# Fitting a minibinder to dynein regulation protein LC7

The site on dynein regulation protein LC7 posed a problem of mixed chemistry. Its helical surface combined small alanines and serines with larger hydrophobic and charged side chains, beside a loop bearing an aspartate. A binder had to cover the nonpolar parts while leaving the charges either paired or exposed to water.

Target sequence: MSAATADPVHGVLATLRDTVMGVTESVLATADGLLVAADAEKMHPESMAAVAAATLSLGHRLAEQGGTGGLREMSARCGTGHVIVTAVGSRALLVVVADEGLDLAALRRAIPAVVEELAGHLESDVTS

Starting minibinder, 63 residues: QTLPEELLEKMEEAVEAGGSEEQKRTYRTARRVYEVLLGDGQTEEKIRFVASILLALYLVFFV

Computed backbone of the complex, before any changes:
Amino acid sequence: MSAATADPVHGVLATLRDTVMGVTESVLATADGLLVAADAEKMHPESMAAVAAATLSLGHRLAEQGGTGGLREMSARCGTGHVIVTAVGSRALLVVVADEGLDLAALRRAIPAVVEELAGHLESDVTS
Amino acid sequence: QTLPEELLEKMEEAVEAGGSEEQKRTYRTARRVYEVLLGDGQTEEKIRFVASILLALYLVFFV
Repeated sequence: MSAATADPVHGVLATLRDTVMGVTESVLATADGLLVAADAEKMHPESMAAVAAATLSLGHRLAEQGGTGGLREMSARCGTGHVIVTAVGSRALLVVVADEGLDLAALRRAIPAVVEELAGHLESDVTS
Repeated sequence: QTLPEELLEKMEEAVEAGGSEEQKRTYRTARRVYEVLLGDGQTEEKIRFVASILLALYLVFFV
């Protein structure tokens, strides 16, 4: 991924933070854990990208063990907020960090469109 | 050689011997975890944390 691809992606991440109550930070990374873009001030986005990729990989296997169908997201309910990790197309992932005020229903409603838009930007960069 | 390095070596050997696409992706993720979390300094706590992640990836995907 190049820096030029990251500019419209940063806009998508900022919009997610602005429109879903409680979202404070987010990270777009490759499925292998390479950082693509971040809307973050306090986290170390490279570390988050790497750990999220490992988490999503293990999550796929957890879903297989549970016999519940394909993984849709990994979600951590934490002491002061939430961390949600979901796939973006077949080659990327999105991490969303949120505080206690998270409107989780609104986030889950917004994620499909956000994921689709992000995947579109990544697909355009790869094909060009 | 630390445990994370030993685990990466085992994953690499398996991949070079004809690993699945899933195993290859897992190895690349494991390398990213190692590089990012241990590349700027290695404390005992960081090594144990990274080792726990890499061990889980190794056992789930390579064993």

Each candidate was made from the best design so far and compared with it. All structures and outcomes were computed by a prediction model, so real binding may differ.

## R32H and F61A

Binder R32 grazed target D32, G33, L34 and A50, while binder F61 rested against target S57 and R61. Replacing them with histidine and alanine had a negative predicted effect. No reliable pose emerged, and neither replacement could be blamed alone.

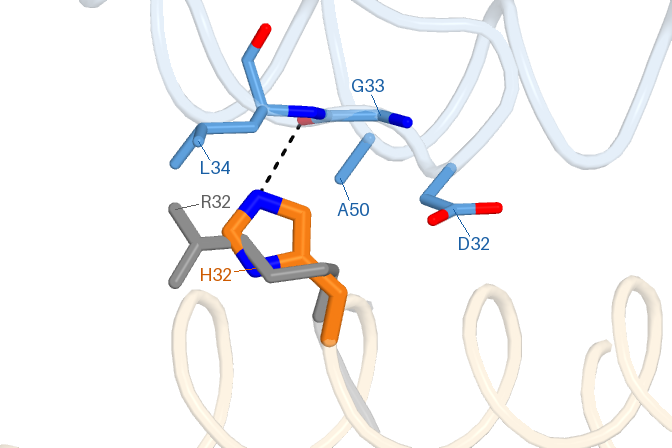
R32H, with the old side chain gray, the new one orange, and target D32, G33, L34 and A50 blue. Each close-up shows one of several predicted models, with close polar atoms joined by dashes; the text goes by what most predictions agree on, which may be fewer bonds.

## V33Y

Tyrosine replaced V33, which met target A50 from the binder's second helix. The predicted effect was negative, and the binder's placement became uncertain. An aromatic ring may have been too bulky so close to the target helix.

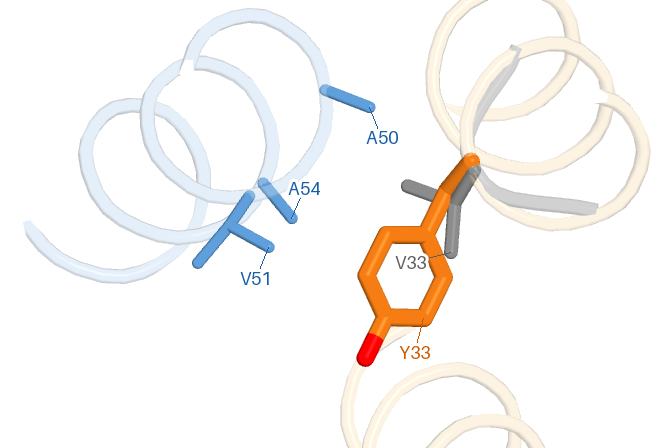
V33Y beside target A50, V51 and A54.

## L57V

In the binder's third helix, L57 touched target A54 and L58. Shortening it to valine proved negative in the prediction. No dependable pose resulted, but valine plausibly fell short of this nonpolar patch.

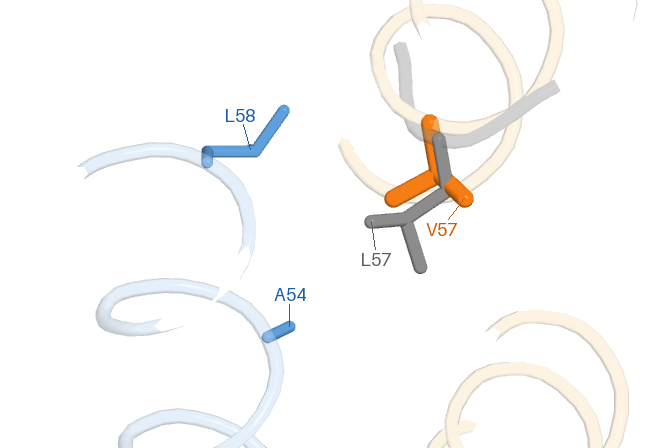
L57V with target A54 and L58.

## L37F

Phenylalanine replaced L37, which lay against target S47 from the binder's second helix. The predicted effect was positive, and L37F was carried forward. The ring kept S47 and also reached target V51, probably burying more hydrophobic surface. Binder T29 additionally gained contact with target D32, including a hydrogen bond to its backbone.

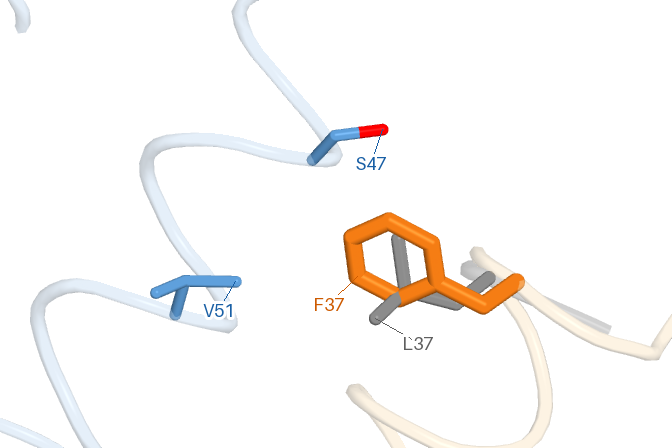
L37F beside target S47 and V51.

## F61Y

This replacement added a hydroxyl to binder F61, the ring against target S57 and R61. The predicted effect was neutral, so phenylalanine stayed. Tyrosine kept both contacts and hydrogen-bonded to the S57 backbone, while binder A56 settled against target L58. The new bond may only have repaid the cost of taking the hydroxyl out of water.

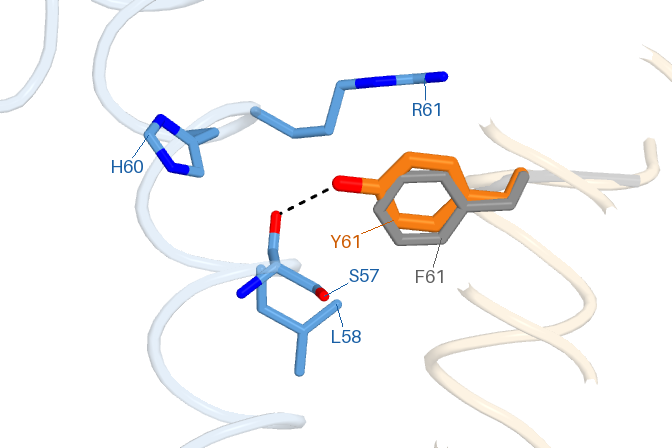
F61Y with target S57, L58, H60 and R61.

## A56P

A56, in the binder's third helix, only brushed target L58. Proline there had a positive predicted effect and was retained. It touched L58 just as lightly, so the contacts did not explain the gain. Proline often disrupts helices, but its restricted backbone may have suited the local shape.

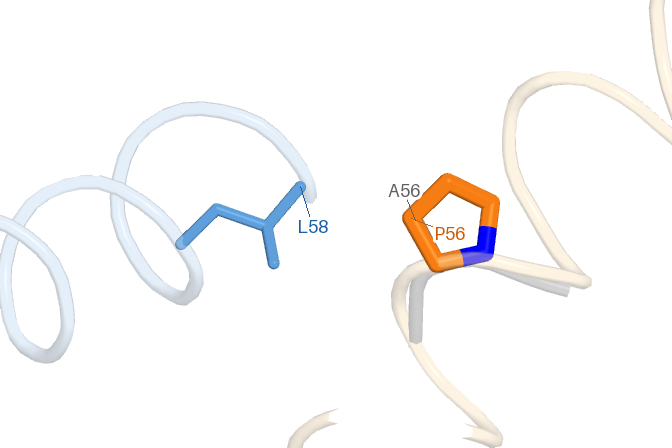
A56P near target L58.

## R25L and V60Q

Leucine replaced binder R25, which skimmed target A31 and D32. Glutamine replaced binder V60, which touched target L58 and R61 and made a backbone hydrogen bond to R61. Together they had a positive predicted effect, and both entered the best design so far.

Binder L25 now lay against A31 and D32, while Q60 preserved valine's contacts. Binder R32 gained target L34, binder V36 gained target A50, and binder E22 approached the like charge of target E64. Binder T29 lost its hydrogen bond to the loop, and binder L57 lost target A54. Closer packing on the loop was a plausible benefit, although this candidate could not separate the two replacements.

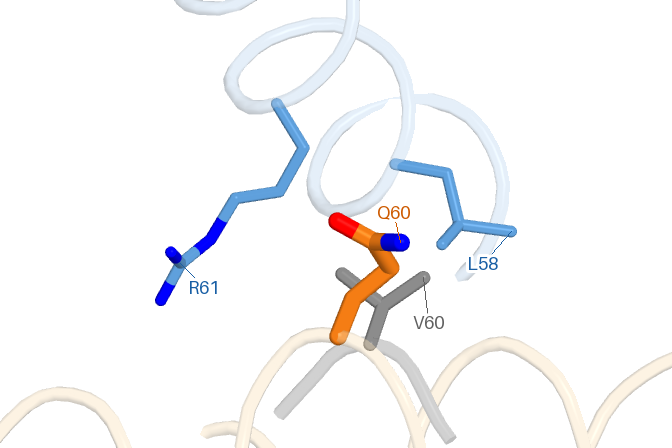
V60Q with target L58 and R61.

## F61Y alongside Q60

Tyrosine again replaced binder F61, which still touched target S57 and R61. The prediction was essentially unchanged, and phenylalanine remained. The hydrogen bond to the S57 backbone returned, and binder E22 drew away from target E64, but binder Q60 lost target L58 and its backbone bond to R61. These gains and losses may have cancelled.

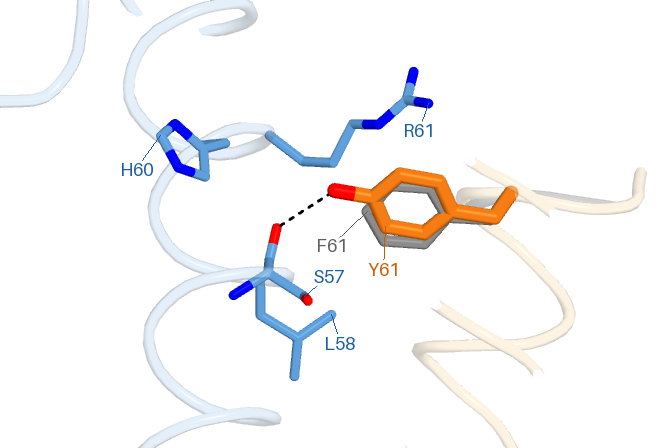
F61Y beside target S57, L58, H60 and R61.

## F61W

Tryptophan took the place of binder F61 against target S57 and R61. The predicted effect was strongly negative. It hydrogen-bonded to S57 and touched R61, but binder E22 lost its salt bridge to R61 and its proximity to target E64. The larger ring probably disturbed the arrangement around the arginine.

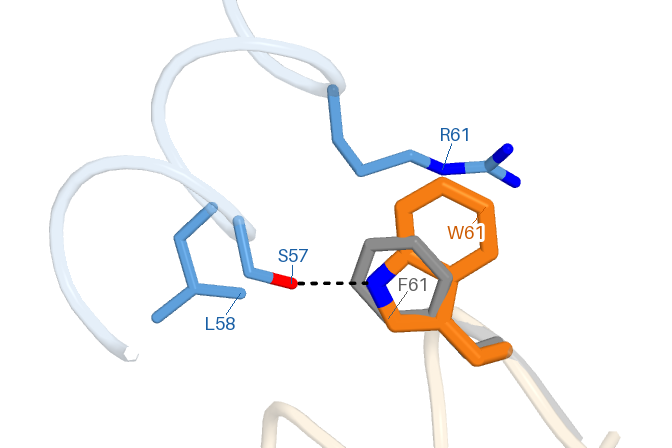
F61W with target S57, L58 and R61.

## L25S

Binder L25, which covered target A31 and D32, became serine. A negative predicted effect followed. Serine hydrogen-bonded to D32 but gave up the packing, and binder V36 lost target A50. Covering this loop seemed to be worth more than one polar bond.

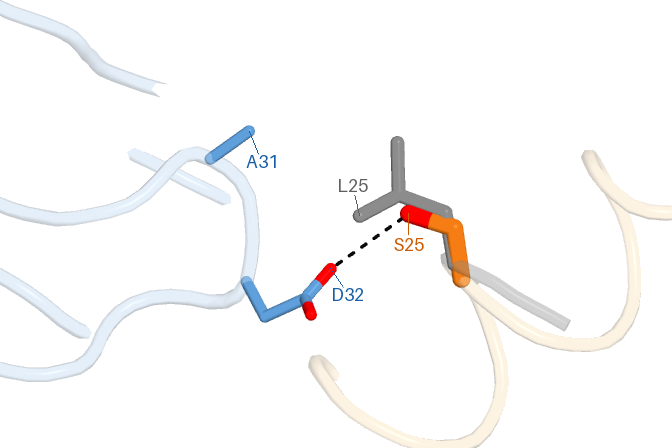
L25S beside target A31 and D32.

## P56V

Binder P56 by now rested on target L58. Exchanging it for valine had a large negative predicted effect and left no trustworthy pose. Unlike alanine or proline, valine branches at its beta carbon, which may have crowded this spot.

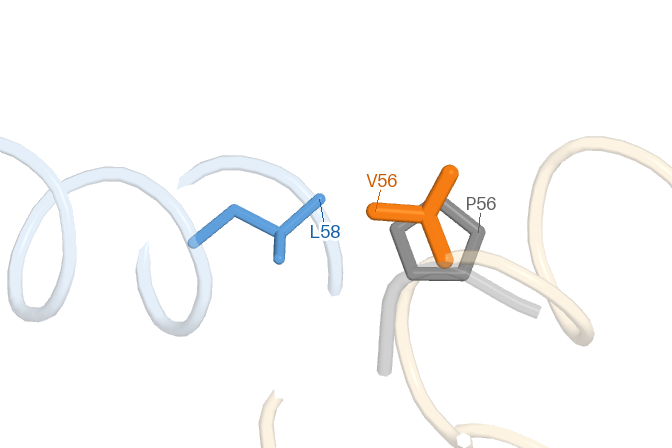
P56V near target L58.

## E22Q and F37P

Glutamine replaced binder E22, which paired with target R61 near E64, and proline replaced binder F37, which covered target S47 and V51. The combination was strongly negative in the prediction, with no reliable pose. Losing the charge, losing the ring or distorting the second helix could each have contributed.

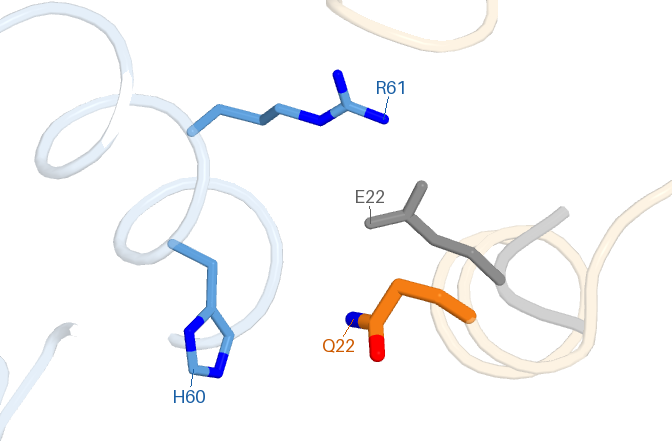
E22Q, laid onto the earlier design's pose, with target H60 and R61.

## E22I

Here binder E22, the salt-bridge partner of target R61, alone became isoleucine. The predicted effect was sharply negative. Isoleucine found no stable contact, and binder F61 lost target S57 and R61, although binder Q60 gained a hydrogen bond to S57. Glutamate may have held the arginine where the ring could meet it, outweighing any repulsion from target E64.

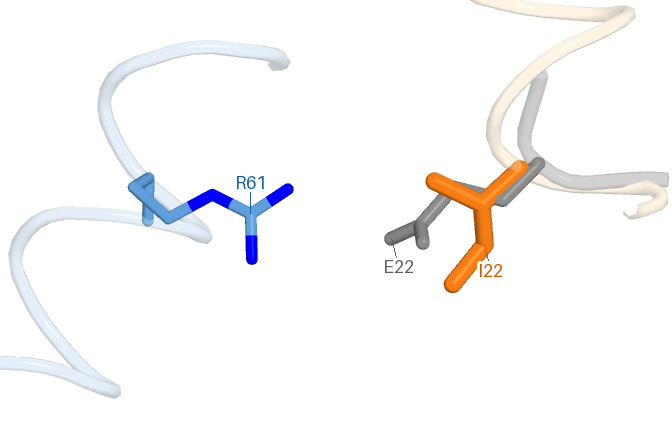
E22I with target R61.

## T29S and L57F

Binder T29 sat on target A53 and A54, and binder L57 on target L58. Replacing them with serine and phenylalanine produced a large negative predicted effect. The pose was uncertain, and either the missing methyl group or the added ring might have spoiled the fit.

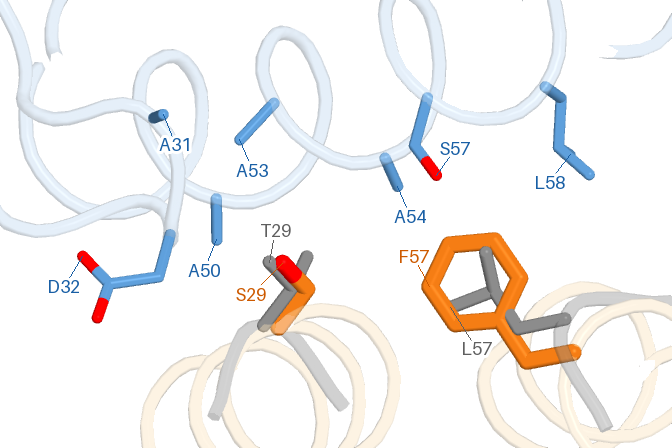
T29S and L57F with target residues including A53, A54 and L58.

## T29E

Glutamate replaced binder T29 over target A53 and A54. The predicted effect was strongly negative, without a dependable pose. A longer, charged side chain probably fitted poorly against two alanines, particularly with target D32 nearby.

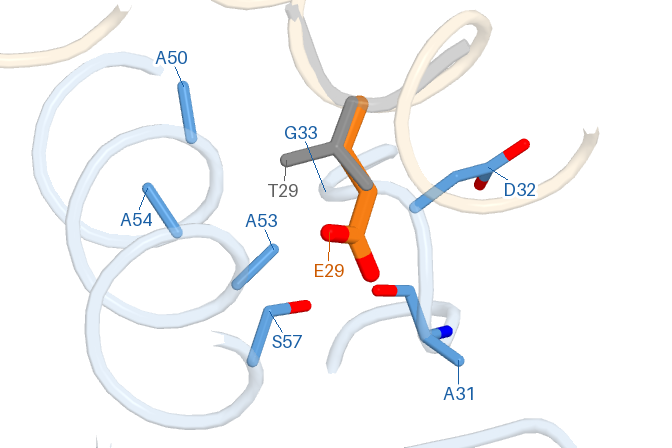
T29E, laid onto the earlier design's pose, with target residues including D32, A53 and A54.

## R28Y

Binder R28 lay against target D32 and formed a salt bridge with it. With tyrosine there, the predicted effect was large and negative. The ring still touched D32, and binder E22 moved away from target E64, but the bridge to D32 was gone. This suggested that arginine's charge mattered more than contact alone.

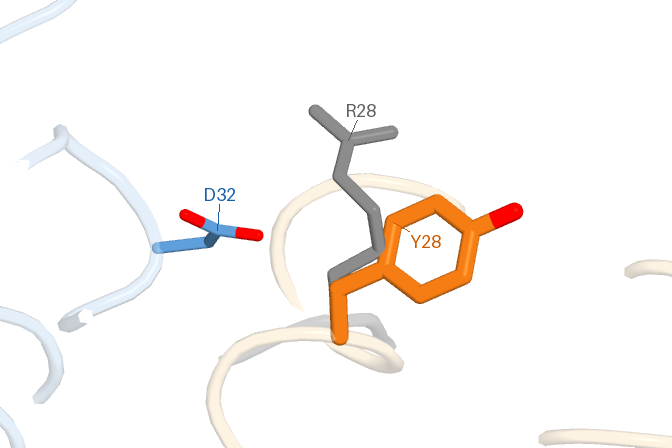
R28Y beside target D32.

## R28H and R32W

Histidine replaced binder R28, the partner of target D32, and tryptophan replaced binder R32, which lay across target G33, L34 and A50. Their joint predicted effect was strongly negative, and the binder could not be placed reliably. Histidine is mostly uncharged at neutral pH and tryptophan is bulky, so either could have been responsible.

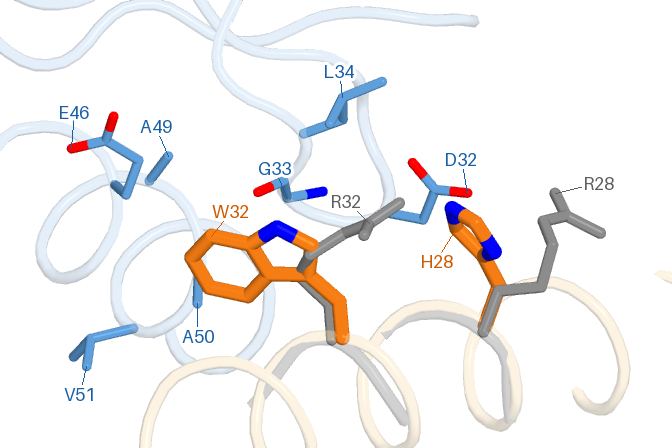
R28H and R32W, laid onto the earlier design's pose, with target residues including D32, G33, L34 and A50.

## V33Y and V36L

Binder V33 and V36 both touched target A50, and V36 also met target S47. Enlarging them to tyrosine and leucine had a heavily negative predicted effect, with no settled pose. Crowding would agree with the earlier V33Y result, but the share due to V36L remained unknown.

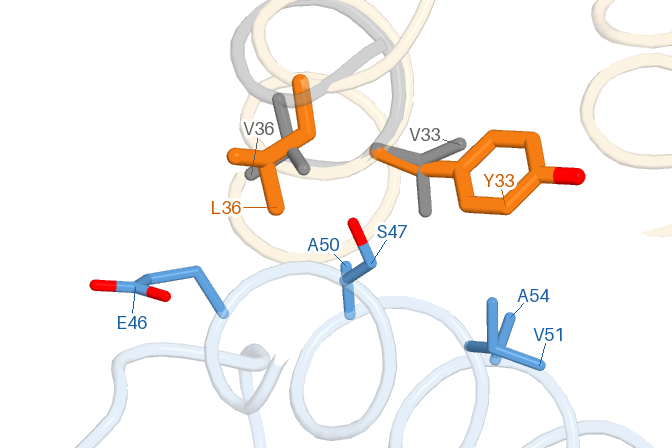
V33Y and V36L with target E46, S47, A50, V51 and A54.

## Q60K

Lysine replaced binder Q60, which touched target L58 and R61. The predicted effect was strongly negative. Lysine kept L58 and the backbone hydrogen bond to R61 but no longer packed against that arginine, and binder V36 lost target A50. Repulsion from R61, which neither valine nor glutamine would have felt, was a likely cause.

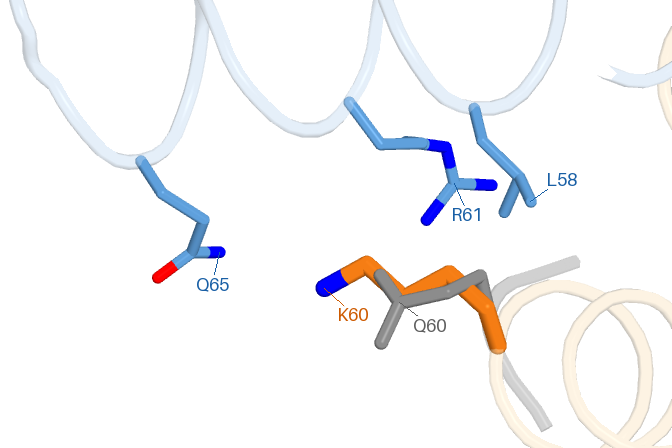
Q60K with target L58, R61 and Q65.

## The design with R25L, L37F, A56P and V60Q

The best design overall carried these four replacements, whose combined predicted effect relative to the start was strongly positive.

Final sequence: QTLPEELLEKMEEAVEAGGSEEQKLTYRTARRVYEVFLGDGQTEEKIRFVASILLPLYLQFFV

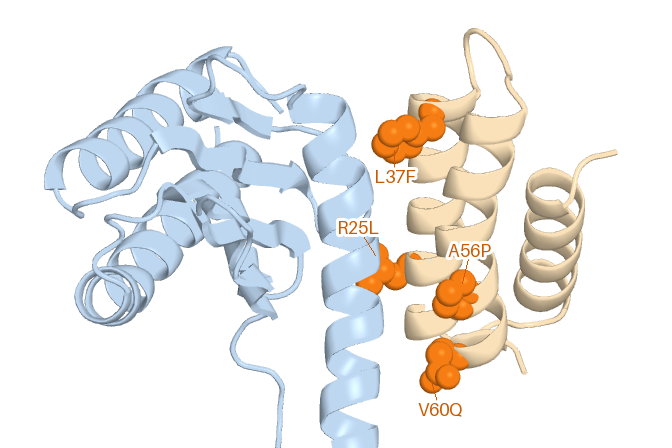
The final complex, with the target pale blue, the binder pale orange and the side chains that differ from the start as orange spheres.

## What LC7 wanted from a binder

The predictions favored a close-fitting, largely nonpolar interface flanked by two salt bridges: binder E22 to target R61, and binder R28 to target D32. On the binder's second helix, compact T29, V33 and V36 suited the target's alanine-rich surface, while L25 and R32 covered its loop and the larger F37 reached target V51. On the third helix, the preferred set was P56 and L57 against target L58, an uncharged residue at 60, and F61 against target S57 and R61, with tyrosine an equal alternative.

The predictions disfavored removing either salt bridge, or giving the binder a negative charge at 29 or a positive one at 60. They also went against tyrosine at 33, valine at 56 or 57, and tryptophan at 61. New hydrogen bonds from binder positions 25 and 61 brought no predicted gain, so preserving packing and charge pairing appeared to matter more.